Q: The target is a DUF3006 domain-containing protein from Bacillales: MNSNKYTLDRFEDGKAVFLSKEDESKQVLLDDKIVSDLSEGDIVKLHVDPEGKWAVQCKLEDETAERKKEVNDLIEKLKNK

The starting binder is an antibody Fv: VH: EVQLVESGGGLVQPGGSLRLSCAASGFNFSDYAISWVRQAPGKGLEWVASIIIPVNYTDYADSVKGRFTISADTSKNTAYLQMNSLRAEDTAVYYCARMSLGFLRTDLWGQGTLVTVSS VL: DIQMTQSPSSLSASVGDRVTITCRASQDIYSYLAWYQQKPGKAPKLLIYSASRLYSGVPSRFSGSGSGTDFTLTISSLQPEDFATYYCQQLYNSSGTFGQGTKVEIK

How does it sit?

A: All structures and outcomes here are computed and may not reflect real binding. Numbering is sequential along the heavy chain (HC), light chain (LC) and target. In CDR-H3, HC L101 and L104 meet the target's helical I75, L74 and L78, while HC R105 forms salt bridges with target D9 and E40. CDR-L3 hydrogen-bonds to target K77, L78 and K81, and CDR-L2 reaches target R10 and E24. This design is the first reference.

Q: Which way does predicted binding move with LC R53T+Y55T?

A: Upward, and this becomes the reference. LC 53 trades its salt bridge with target E24 for simple contact, and LC 55 lets go of target R10. HC V2 gains target E12 and D13, and HC G26 bonds backbone to backbone with D13, while several HC contacts with target E40 disappear. The gain may come from this shifted fit.

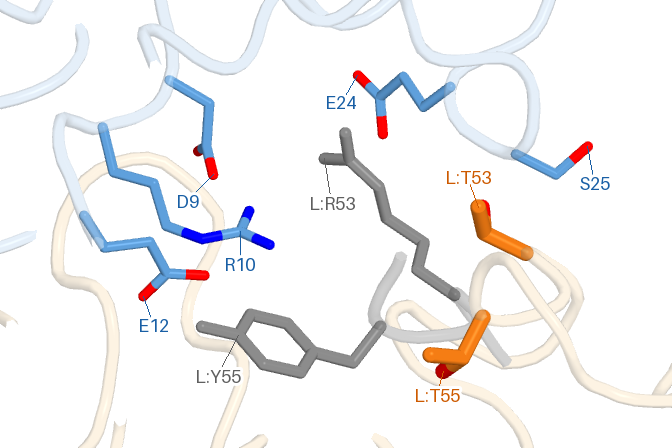
LC R53T+Y55T near target R10 and E24, with old side chains gray, new ones orange and target residues blue. Dashes in these pictures mark polar contacts in a single prediction; the text goes by what most predictions agree on, which may be fewer bonds.

Q: Would HC F103L with LC Y92G+N93S be expected to beat the reference?

A: No, it falls far short, with no reliable placement. The HC F103 ring had covered target T7, D9, L19 and E24, and LC Y92 had rested against target K77. Losing both rings may remove too much surface.

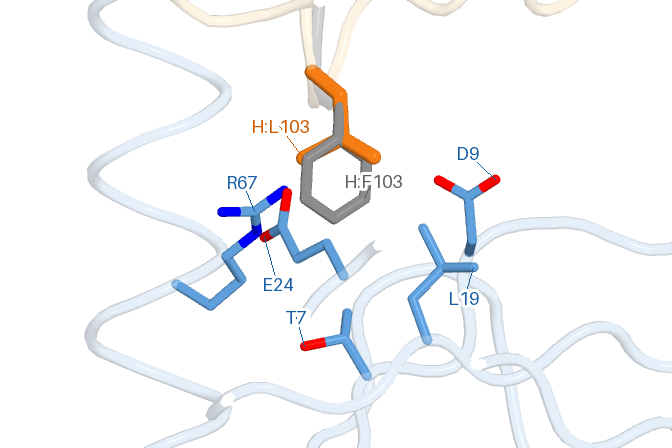
HC F103L near target T7, D9, L19 and E24.

Q: Should HC Y32H with LC L54Y+Y92S bind worse in the model?

A: Yes. LC S92 loses the tyrosine's packing and backbone hydrogen bond with target K77. New contacts, LC Y54 with target S25 and LC Y30 with K77, apparently do not compensate. HC 32 stays marginal.

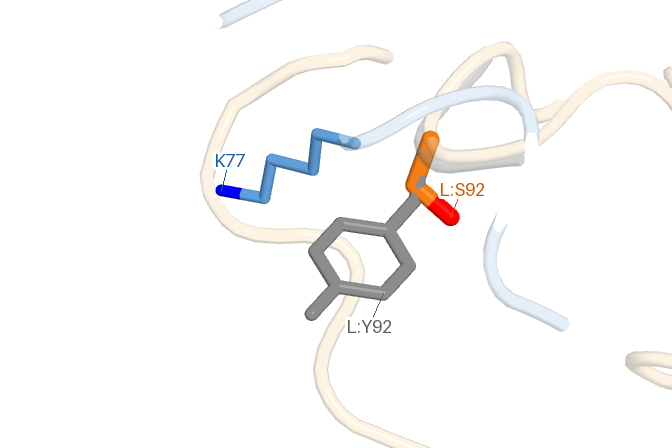
LC Y92S beside target K77.

Q: What is the net predicted effect of LC Y32W+S56D?

A: Essentially none. The larger CDR-L1 ring meets the same target L74 and K77, and LC D56 makes firmer contact with target Q27, without evident benefit.

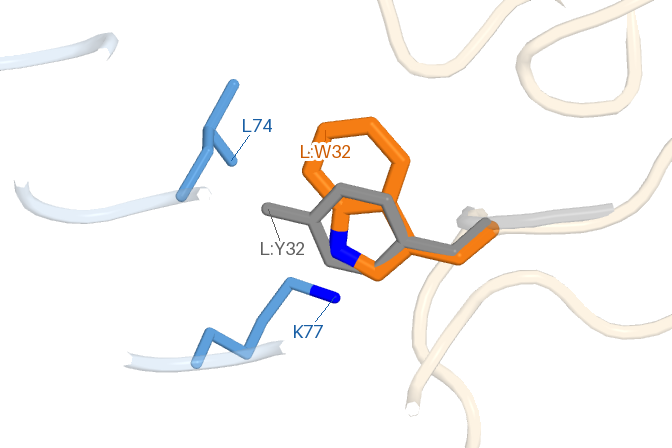
LC Y32W beside target L74 and K77.

Q: Following HC L104N with LC S56D, how does modelled binding compare?

A: It is far worse. HC N104 keeps target L74 but loses L78, and CDR-H1 contacts with target E12 and D13 go, although LC D56 gains a salt bridge with target R10. Since LC S56D was tolerated before, the likelier cause is a polar amide among target leucines.

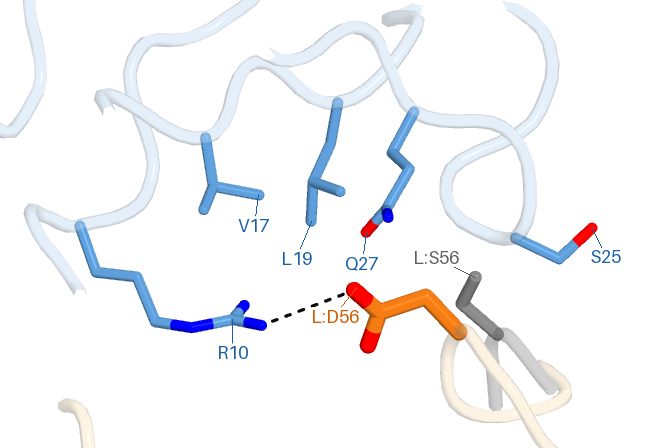
LC S56D near target R10 and Q27.

Q: In which direction does HC G102I with LC Y92L+N93S send predicted binding?

A: Neither. HC I102 keeps the backbone hydrogen bond to target R67 and adds contact with target E40 and G41, while LC L92 and Y32 loosen from target K77. Gains and losses may cancel.

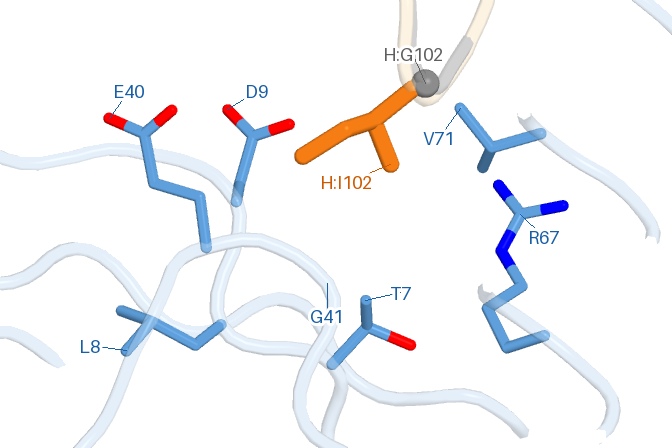
HC G102I near target E40, G41 and R67.

Q: Is HC G102D+L104K+D107S likely to outdo the reference?

A: No, it is predicted to be far weaker. HC D102 loses the bond to target R67 and sits near like-charged target E24. HC K104 leaves target L74 and L78, and the once marginal HC 107 has no steady partner. Charge repulsion and lost hydrophobic contact could both contribute.

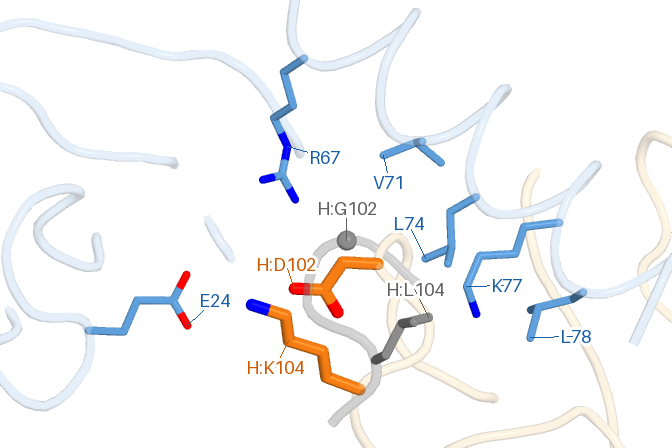
HC G102D+L104K with target E24, R67, L74 and L78.

Q: Is weaker binding expected from HC L101F+R105P?

A: Yes, far weaker, and its position is uncertain. HC L101 had touched target I75, and HC R105 had paired with target D9. Proline removes that charge and constrains the backbone, but either change could be responsible.

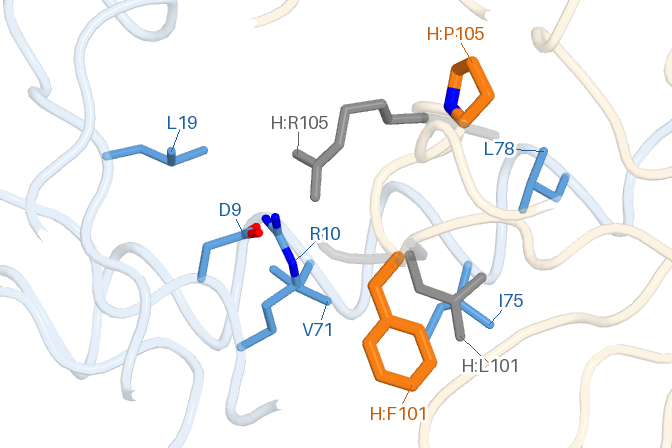
HC L101F+R105P laid onto the reference's pose, near target D9 and I75.

Q: What does LC S94T do to computed binding overall?

A: It brings a net loss. The CDR-L3 serine hydrogen-bonds to the backbone of target L78, including through its own backbone, whereas threonine only leans against L78. The added methyl probably disturbs that close geometry.

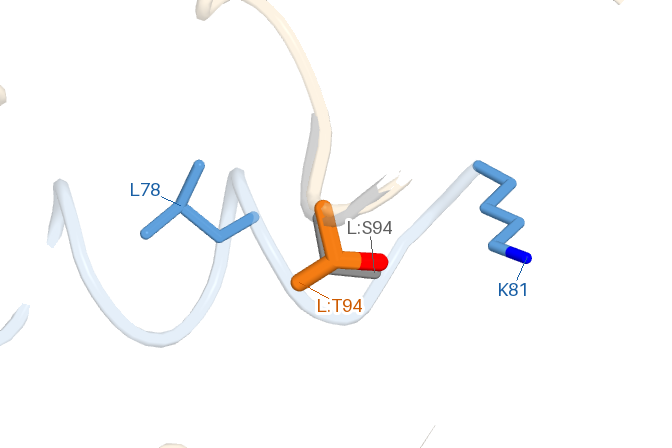
LC S94T near target L78 and K81.

Q: After HC S100K, how does the variant compare?

A: It is predicted to bind comparably. Serine only grazes target D9, while lysine bonds to its backbone and forms a salt bridge with target E40. The cost of stripping water from these charges may offset the pairing.

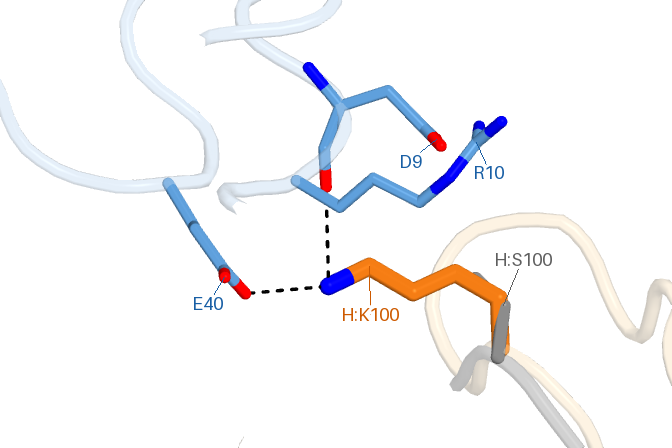
HC S100K near target D9 and E40.

Q: Does predicted binding rise or fall with HC L101F alone?

A: It falls sharply. Phenylalanine keeps target I75 and adds L78, so the contacts do not explain the loss; perhaps the ring fits poorly against the helix. This change could by itself account for the HC L101F+R105P result.

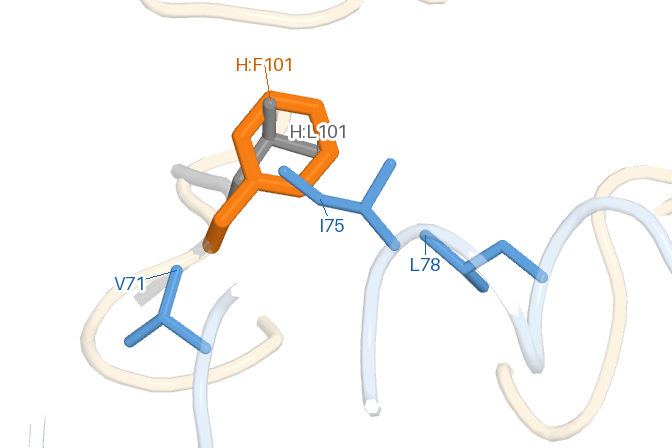
HC L101F near target I75 and L78.

Q: Would HC Y32W surpass the reference in predicted binding?

A: Most likely, yes, and it is carried forward. The CDR-H1 tyrosine only skims target R10 and E40, whereas tryptophan lies against R10, though HC F27 loses target E12. A broad aromatic face plausibly suits arginine's flat, charged group.

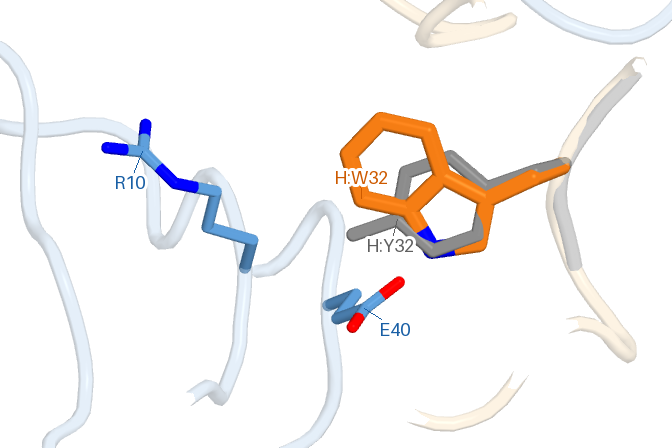
HC Y32W near target R10 and E40.

Q: Should HC L104G+R105G with LC T53R be expected to bind worse?

A: Yes, far worse, with no dependable binding arrangement. The glycines remove the side chains that met target L74, L78 and D9, and may loosen CDR-H3. The effect of restoring LC R53, near target E24, cannot be separated.

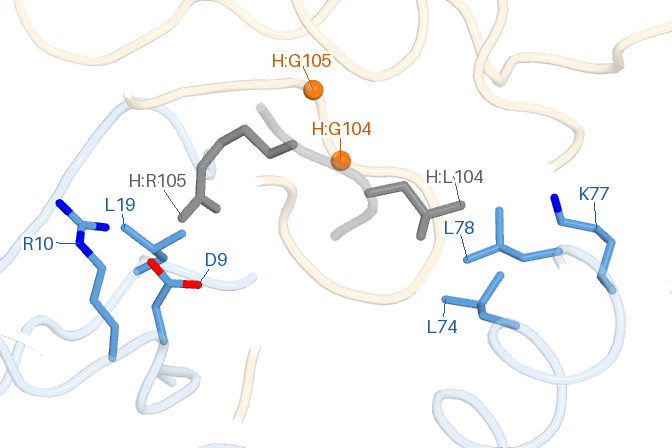
HC L104G+R105G laid onto the reference's pose, near target D9, L74 and L78.

Q: What is the net modelled effect of HC G102S?

A: No real change. The hydrogen bond to target R67 survives, as it uses the binder's backbone, although neighbouring HC F103 loses touch with R67.

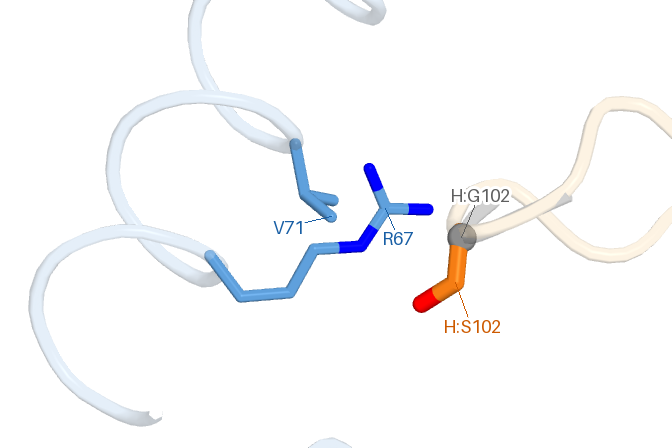
HC G102S near target R67 and V71.

Q: With HC S100Y, how does expected binding compare?

A: It is far worse. Tyrosine contacts target D9 and bonds to its backbone, but HC F103 loses target T7, D9 and L19. Since flexible lysine was tolerated here, the rigid ring may be displacing F103.

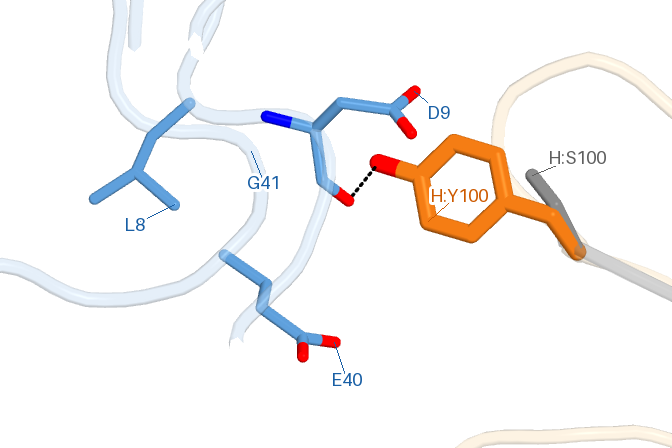
HC S100Y near target D9 and E40.

Q: Which way does predicted binding go with HC G26S+D31T and LC T55Y?

A: Upward, and the variant is kept. HC S26 retains the backbone bond with target D13 and adds packing. HC T31 replaces a like-charge encounter with target E40 by a hydrogen bond, while LC Y55 only brushes target R10. HC F27 regains target E12, and HC E1 loses its bond to D13. Relieving repulsion plausibly helps, but no change is isolated.

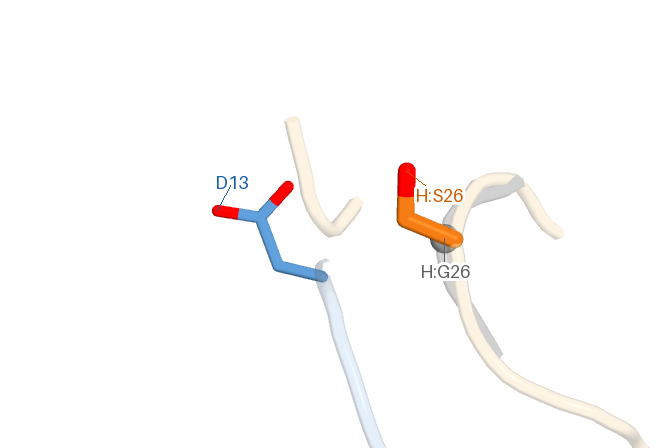
HC G26S beside target D13.

Q: Which design is best overall?

A: That last variant, with a confidently modelled interface and far better predicted binding than the start. It carries HC G26S+D31T+Y32W and LC R53T, with LC Y55 restored: VH: EVQLVESGGGLVQPGGSLRLSCAASSFNFSTWAISWVRQAPGKGLEWVASIIIPVNYTDYADSVKGRFTISADTSKNTAYLQMNSLRAEDTAVYYCARMSLGFLRTDLWGQGTLVTVSS VL: DIQMTQSPSSLSASVGDRVTITCRASQDIYSYLAWYQQKPGKAPKLLIYSASTLYSGVPSRFSGSGSGTDFTLTISSLQPEDFATYYCQQLYNSSGTFGQGTKVEIK

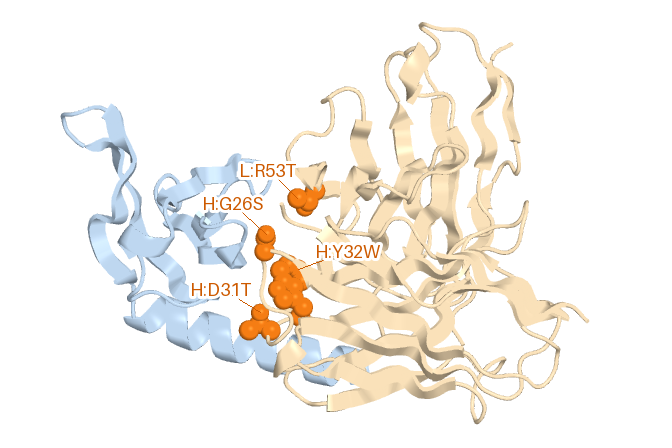
The final complex, with the target pale blue, the binder pale orange and side chains differing from the start as orange spheres.

Q: What does this target want from a binder?

A: The predictions favor leucines at HC 101 and 104 against target I75, L74 and L78, phenylalanine at HC 103 over target T7, D9 and L19, and arginine at HC 105 for target D9. Support for HC 103 to 105 comes from combined changes. In CDR-H1, they favor tryptophan at HC 32 against target R10 and, less certainly, small neutral polar residues at HC 26 and 31 for target D13 and E40. In CDR-L3, they favor serine at LC 94 for the backbone of target L78, with tyrosine a reasonable choice at LC 92 beside target K77.

HC 102 appears tolerant while its backbone reaches target R67. The predictions argue against aromatic rings at HC 100 or 101, threonine at LC 94 and, probably, polar or absent side chains at HC 104. An added salt bridge alone need not improve predicted binding.